Minibinder variants against a CheW-like domain-containing protein from unclassified Candidatus Rokubacteria

Target sequence: MSATATVVNTAVLETLVGLRVCIFTVGAEPFAFDLRRVREVVMLDELTSVPAAPPQIVGVANLRGDVLPIVDPGRLLGAAVRRTGRRRRALVVAGAGAHVGLLIDDVIGLETFDDVLEIGDASHQPYVACALGRLRRSDGFVTLLDADKVVATLRHREA

Starting binder sequence: MTKEQKQFRKFIREGLQQMIKDFEKWYLENKDKISLDDFEEYQDDLWAKFPSYTAAVLHVALGLTKEQGKELVKDFIADEKPKYKKVIKKLRAQ

Folding the sequences together gives this model.
């Protein structure tokens, strides 16, 4: 009884709260992560290159003593970050047992959604493998990304 | 070590060796912007941090813990560090 009631209570709480997401842009295209996977947004001052890093890892940054790999999402998302140099921003994302800083242009905001729709017309986009679906906004759709899958794409695989 | 770990060690080592080969050219191209003393200080700080930096990348790329990643590369980073000191010494003598 207690274990069953605990499981039901947890599911009810998640339903009542809805899906809270962080919406951000890469280029002109909006994307989202579950807010629970987003730690913060950081302004990048300095990056250190690391030899033999996977091509998507453009360097590392030291964030209050923690070394954070910084990822260019361009190949994964099919969109290019427009910010350059010291204007760059990174969204700190947790997934697949790691934290990474994903280069972004801007954070649009935090929103709550009741439902995740199928990806639909974007099924040919490179990010489909990392998408959970899309979120309907008044001005269009936002692709909801799976943070575990996004971070997992950085895993080196032996050919 | 796994086959993947051996391959990453090789790539990282080769990258560091190439960076050292390029140190003299890079410094000479930028000596109006940085003194040799400041360049050496920057390199000393960077090389002290390389084990942690590579461990962060290896954590993402191979799933190693922070400590496993540091241990995988610590010995050869220490072997390569004196080589850039020789390049600095050469530049001071010019």
């Amino acid at each position: 009884m207690s274990a069953t009631a605990t499981v039901v209570n947890t599911a009810v709480l998640e339903t009542l709260v809805g899906l809270r997401v962080c919406i951000f842009t890469v280029g002109a295209e909006p994307f989202a992560f579950d807010l629970r996977r987003v730690r913060e947004v950081v302004m990048l001052d300095e990056l250190t290159s690391v030899p033999a890093a996977p091509p998507q890892i453009v360097g590392v940054a030291n964030l209050r003593g923690d070394v954070l790999p910084i990822v260019d999402p361009g190949r994964l998302l099919g969109a290019a970050v427009r910010r350059t140099g010291r204007r760059r921003r990174a969204l700190v994302v947790a997934g697949a047992g790691a934290h990474v800083g994903l280069l972004i242009d801007d954070v649009i905001g935090l929103e709550t959604f009741d439902d995740v729709l199928e990806i639909g017309d974007a099924s040919h986009q490179p990010y489909v493998a990392c998408a959970l679906g899309r979120l309907r906004r008044s001005d269009g759709f936002v692709t909801l990304l799976d943070a575990d899958k996004v971070v997992a794409t950085l895993r080196h695989r032996e050919a | 070590m796994t086959k993947e770990q051996k391959q990453f060690r090789k790539f990282i080592r080769e990258g560091l060796q190439q960076m050292i080969k390029d140190f003299e050219k890079w410094y000479l191209e930028n000596k109006d912007k940085i003194s040799l003393d400041d360049f050496e200080e920057y390199q000393d700080d960077l090389w002290a941090k390389f084990p942690s930096y590579t461990a962060a990348v290896l954590h993402v790329a191979l799933g190693l813990t922070k400590e496993q990643g540091k241990e995988l590369v610590k010995d050869f980073i220490a072997d390569e560090k004196p080589k850039y000191k020789k390049v600095i010494k050469k530049l001071r003598a010019q």

The site combines a hydrophobic strand surface (target Val60, Val67, Pro69 and Val100), a proline-rich loop (Thr48 to Pro54) and the target's C-terminal tail (Arg155 to Ala159). The 94-residue binder lays helix 2 across the strands and their edges, using Tyr53, Ala56, Val57, His59, Val60 and Ala61, while helix 1 reaches the loop and tail. Every structure and binding outcome here is a computational prediction, not a measurement. Each mutant is made from and compared with the parent, the best design so far.

Mutant 1. Glu4Thr replaces a helix 1 glutamate that only grazes target His156, Arg157 and Glu158. The mutant is expected to be a stronger binder and becomes the parent. Thr4 rests against target His156 and hydrogen bonds to Glu158. The gain probably comes from trading a negative charge near that glutamate for a hydroxyl that can pair with it.

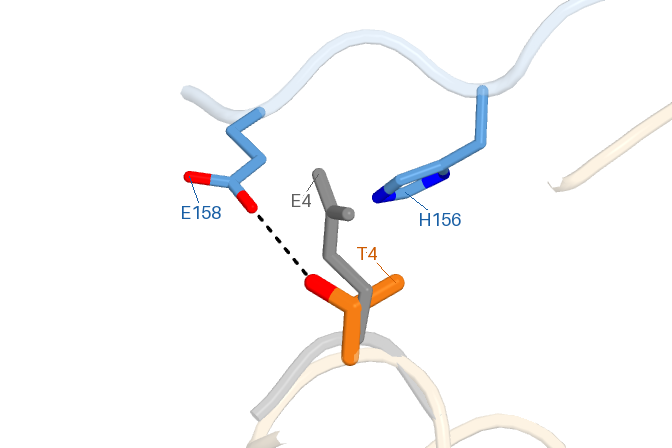
Glu4Thr beside target His156 and Glu158, with the old side chain gray, the new one orange and target residues blue. The close-ups each come from a single predicted structure, whose polar contacts are dashed; the description keeps to bonds found in a majority of the models.

Mutant 2. Ile12Tyr changes a helix 1 residue that contacts target Ala52. A much stronger binder is expected, and the change is carried forward. Tyr12 lies against target Pro51, which binder Leu16 releases, and binder Phe8 shifts from target His156 to Ala52. Aromatic rings stack well on proline, which may seat helix 1 better on the loop.

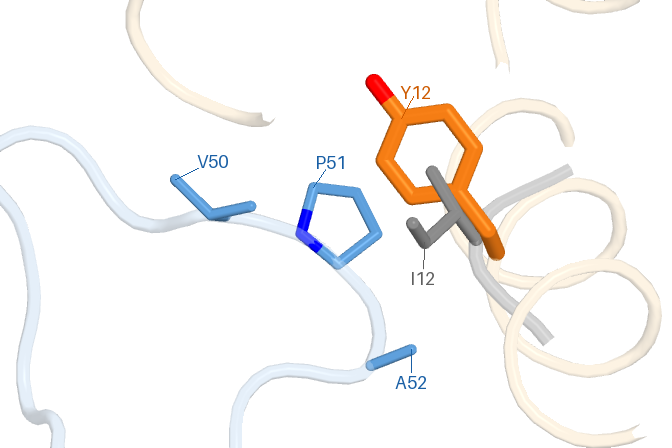
Ile12Tyr with target Val50, Pro51 and Ala52.

Mutant 3. Thr2Ser + Val60Phe alters an N-terminal threonine that brushes target Glu158, and a helix 2 valine nestled among target Ile57, Pro69, Val100 and Leu154. The pair is expected to give a weaker binder, so the parent stays. Phe60 keeps those neighbors and adds target Val71 and Arg155, but Ser2 has no steady contact, binder Thr4 loses the tail and binder Ala56 leaves target Pro69. The ring may be too bulky, although neither change is isolated.

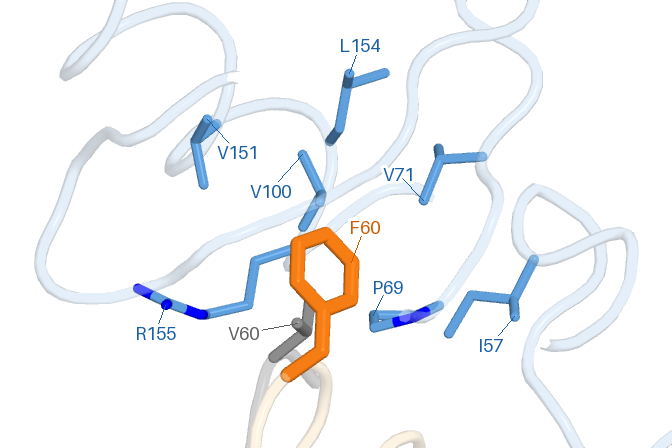
Val60Phe among target Ile57, Pro69, Val71, Val100 and Leu154.

Mutant 4. Phe8Met replaces the helix 1 ring that sits on target Ala52. This mutant is expected to be a weaker binder and is dropped. Met8 still meets Ala52, so the contacts do not explain the loss; perhaps a flexible chain covers the loop less well than a rigid ring.

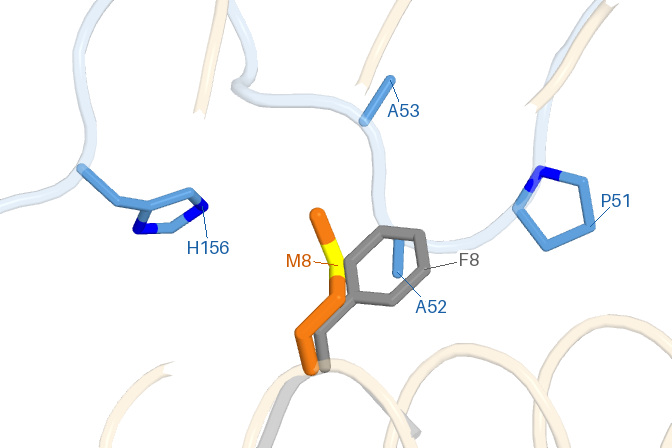
Phe8Met near target Pro51, Ala52, Ala53 and His156.

Mutant 5. Tyr12Phe + Thr54Asn changes the residues lying against target Pro51 and Val50, from helices 1 and 2 respectively. The result is expected to be a much weaker binder and is set aside. Its placement on the target is too uncertain to read contacts from. The missing tyrosine hydroxyl, a polar amide beside valine, or both could be responsible.

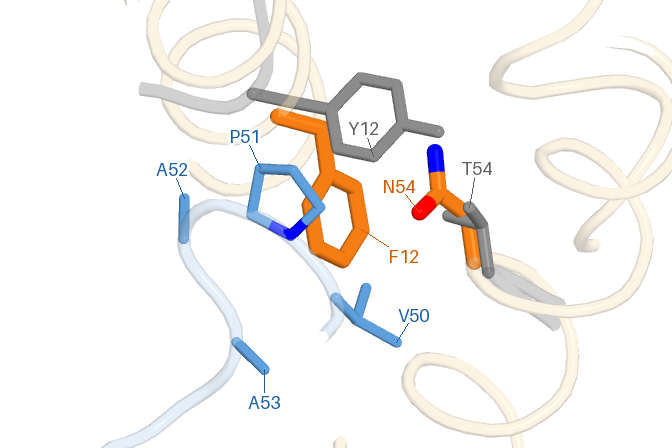
Tyr12Phe + Thr54Asn with target Val50 to Ala53.

Mutant 6. His59Met + Val60Phe changes two helix 2 neighbors: the histidine hydrogen bonds to the backbone of target Gly97 and touches Ala98, and the valine occupies the hydrophobic pocket. A much weaker binder is expected, and the parent stands. Met59 finds no lasting partner. Phe60 sits as in mutant 3, and binder Thr4 and Ala56 lose the same contacts, suggesting that the ring shifts the binder. Losing the histidine's bond may compound this.

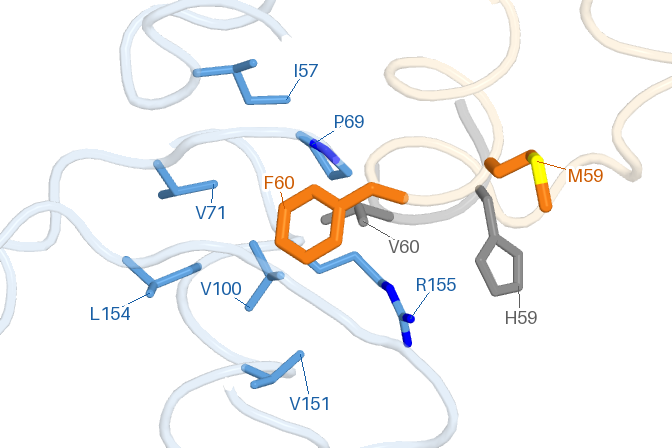
His59Met + Val60Phe with target Ile57, Pro69, Val100, Leu154 and Arg155.

Mutant 7. Phe50Leu + Ala61Ile lies in helix 2. Phe50 skims target Thr48, Ser49 and Pro51, while Ala61 contacts target Pro54 and shares a backbone hydrogen bond with His156. Expected to be a stronger binder, this mutant becomes the parent. Ile61 keeps both interactions and adds packing against His156, while Leu50 stays marginal. Binder Tyr12 gains target Ala52, and binder Val60 loses target Ile57. Better filling between loop and tail is a plausible cause, but the credit cannot be divided.

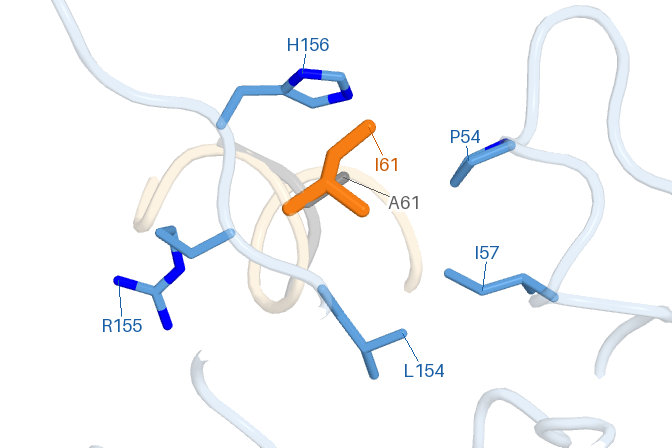
Ala61Ile with target Pro54, Ile57 and His156.

Mutant 8. Phe11Gln + Leu62His replaces a helix 1 ring that just reaches target Ala52 and a helix 2 leucine resting on target His156. Binding is expected to be about the same, and neither change is kept. Each new residue repeats the old contact, suggesting that these edge positions tolerate polar side chains.

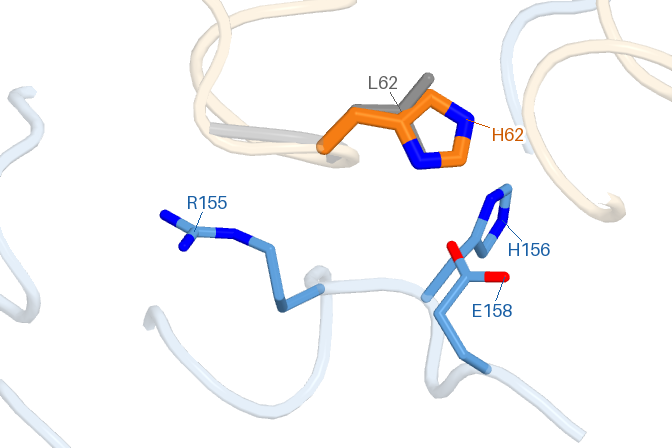
Leu62His beside target Arg155, His156 and Glu158.

Mutant 9. Thr54Ile changes the helix 2 threonine that meets target Val50. The mutant is expected to be a much weaker binder and is dropped. Although more hydrophobic, Ile54 only grazes Val50, and binder Phe8 moves from target Ala52 to His156. The position may need threonine's compact size or its hydroxyl, which could also bear on mutant 5.

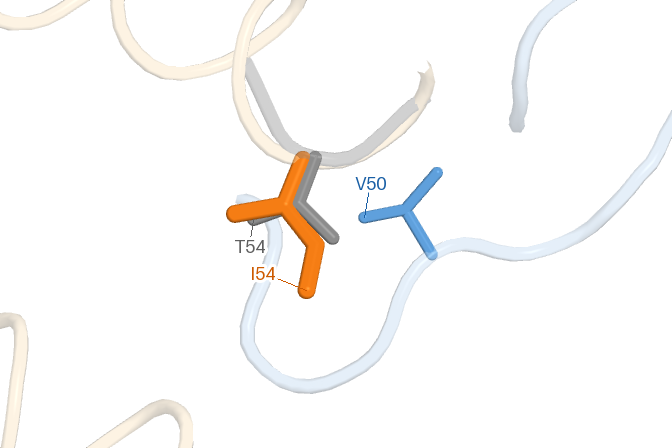
Thr54Ile beside target Val50.

Mutant 10. Tyr12Ala replaces the ring covering target Pro51 and Ala52. A much weaker binder is expected, so tyrosine stays. Ala12 hardly reaches either residue. Binder Leu16 returns to Pro51, but apparently cannot make up for the lost aromatic surface.

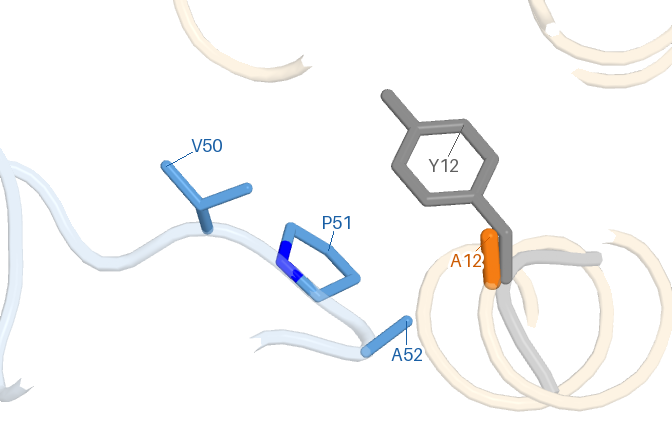
Tyr12Ala with target Val50, Pro51 and Ala52.

Mutant 11. Thr2Ile + Ser52Leu alters a threonine that hydrogen bonds to target Glu158 in this parent, and a helix 2 serine at the fringe of target Val67. The mutant is expected to be a comparable binder and is not adopted. Ile2 contacts target Ala52, Leu52 settles against Val67, and binder His59 gains a backbone hydrogen bond with target Arg155. These gains may simply offset the lost bond.

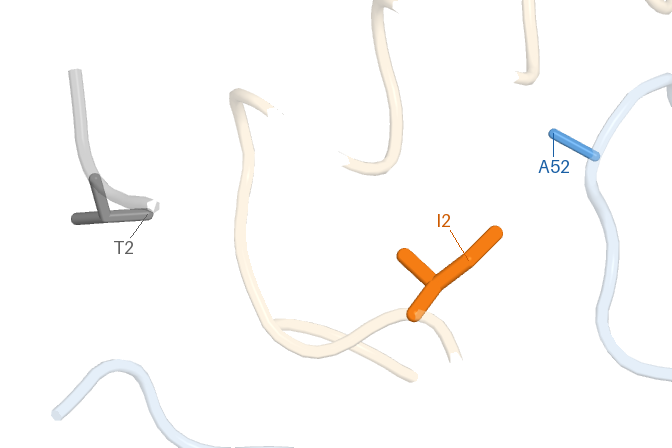
Thr2Ile near target Ala52, with the old binder laid onto the new pose.

Mutant 12. His59Met, now alone, replaces the histidine that engages target Gly97 and Ala98. Little change in binding is expected, and the parent is retained. Met59 merely brushes target Arg155, so the histidine's contacts seem dispensable. This points to Phe60, or the combination, in mutant 6, although that mutant has a different parent.

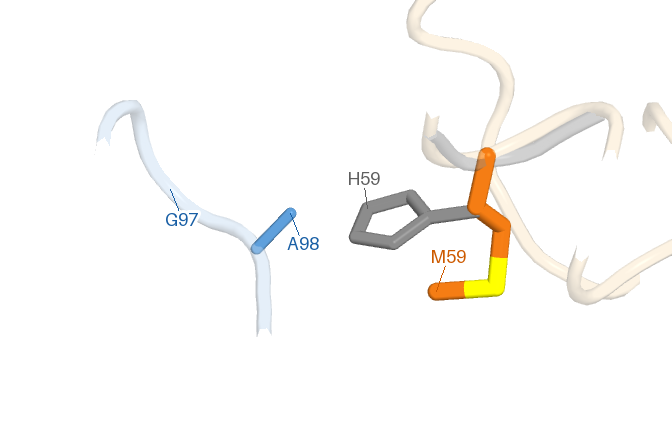
His59Met with target Gly97 and Ala98.

Mutant 13. Leu16Arg changes a helix 1 leucine in light contact with target Pro51. It is expected to give a much weaker binder and is discarded. Arg16 lies more fully against Pro51, so the contacts alone do not account for this. A charge may be costly beside the nonpolar loop, or leucine may support the binder's own fold.

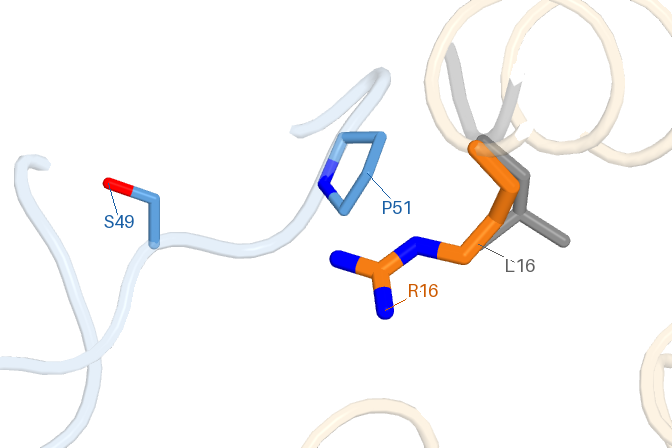
Leu16Arg near target Ser49 and Pro51.

Mutant 14. Lys3Arg replaces a helix 1 lysine that just reaches target Ala159. The mutant is expected to be neither a stronger nor a weaker binder, and lysine stays. Arg3 keeps the charge and the same faint contact, which probably explains the similarity.

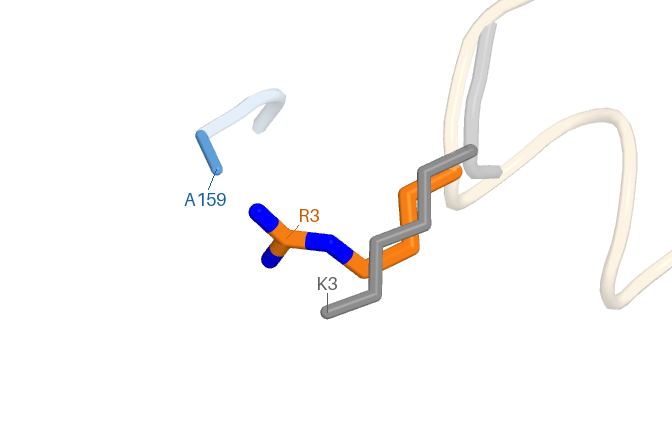
Lys3Arg beside target Ala159.

Mutant 15. Tyr12Leu puts an aliphatic chain in place of the ring on target Pro51 and Ala52. A weaker binder is expected, and the parent stands. Leu12 holds Pro51 but not Ala52, and binder Leu62 loses target His156. The loss is milder than with alanine, consistent with leucine replacing part of the ring's surface.

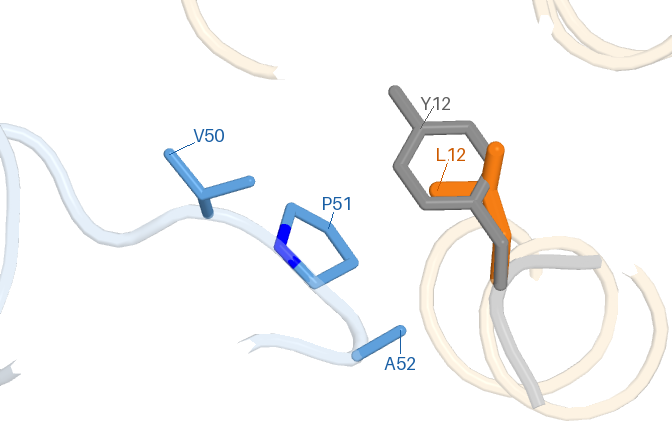
Tyr12Leu with target Val50, Pro51 and Ala52.

Mutant 16. Tyr53Ser + Thr54Gly changes the helix 2 tyrosine spanning target Thr48, Val60 and Val67, and the threonine on target Val50. This is expected to be a much weaker binder and is not kept. Ser53 retains only target Val60, and Gly54 scarcely meets Val50. Binder Thr4 and Phe8 lose their packing, while binder Leu16 and Met19 gain target Pro51. Lost hydrophobic coverage and glycine's tendency to loosen helices may both contribute.

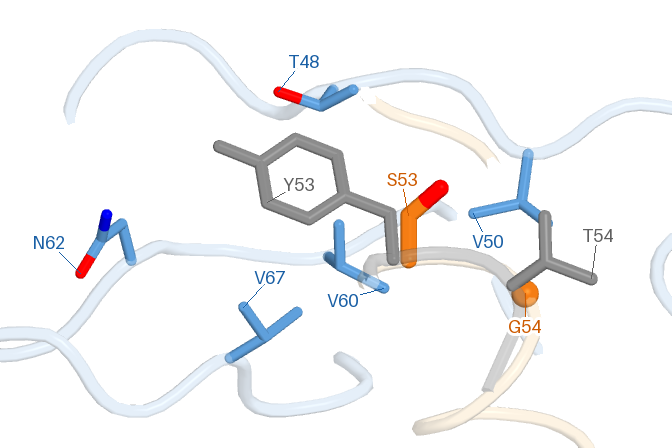
Tyr53Ser + Thr54Gly with target Thr48, Val50, Val60 and Val67.

The best design overall is mutant 7, which carries Glu4Thr + Ile12Tyr + Phe50Leu + Ala61Ile. It is expected to be a much stronger binder than the starting design, and its interface is predicted with confidence.

Final binder sequence: MTKTQKQFRKFYREGLQQMIKDFEKWYLENKDKISLDDFEEYQDDLWAKLPSYTAAVLHVILGLTKEQGKELVKDFIADEKPKYKKVIKKLRAQ

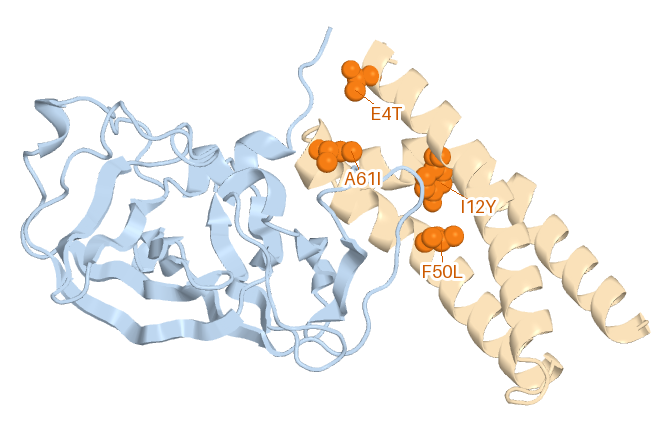
The final complex, with the target pale blue, the binder pale orange and side chains that differ from the start as orange spheres.

Against this target, the predictions favor a closely fitted, mostly nonpolar face on helix 2. Binder Tyr53 supplies a broad ring, Ala56, Val57 and Val60 supply compact hydrophobic side chains, and Thr54 meets target Val50. Binder Ile61, favored together with Leu50, bridges target Pro54 and His156, while backbone hydrogen bonds hold the tail. On helix 1, the predictions favor Tyr12 and Phe8 over the target's Pro51 and Ala52, and a small hydrogen bond donor at position 4 in place of an acid near target Glu158.

Binder positions 2, 3, 11, 52, 59 and 62 each accept a substitution with little predicted effect. The changes to avoid are aliphatic residues at 12, methionine at 8, arginine at 16 and isoleucine at 54. Phenylalanine at 60, Tyr12Phe + Thr54Asn and Tyr53Ser + Thr54Gly are also disfavored, though only on the evidence of paired changes.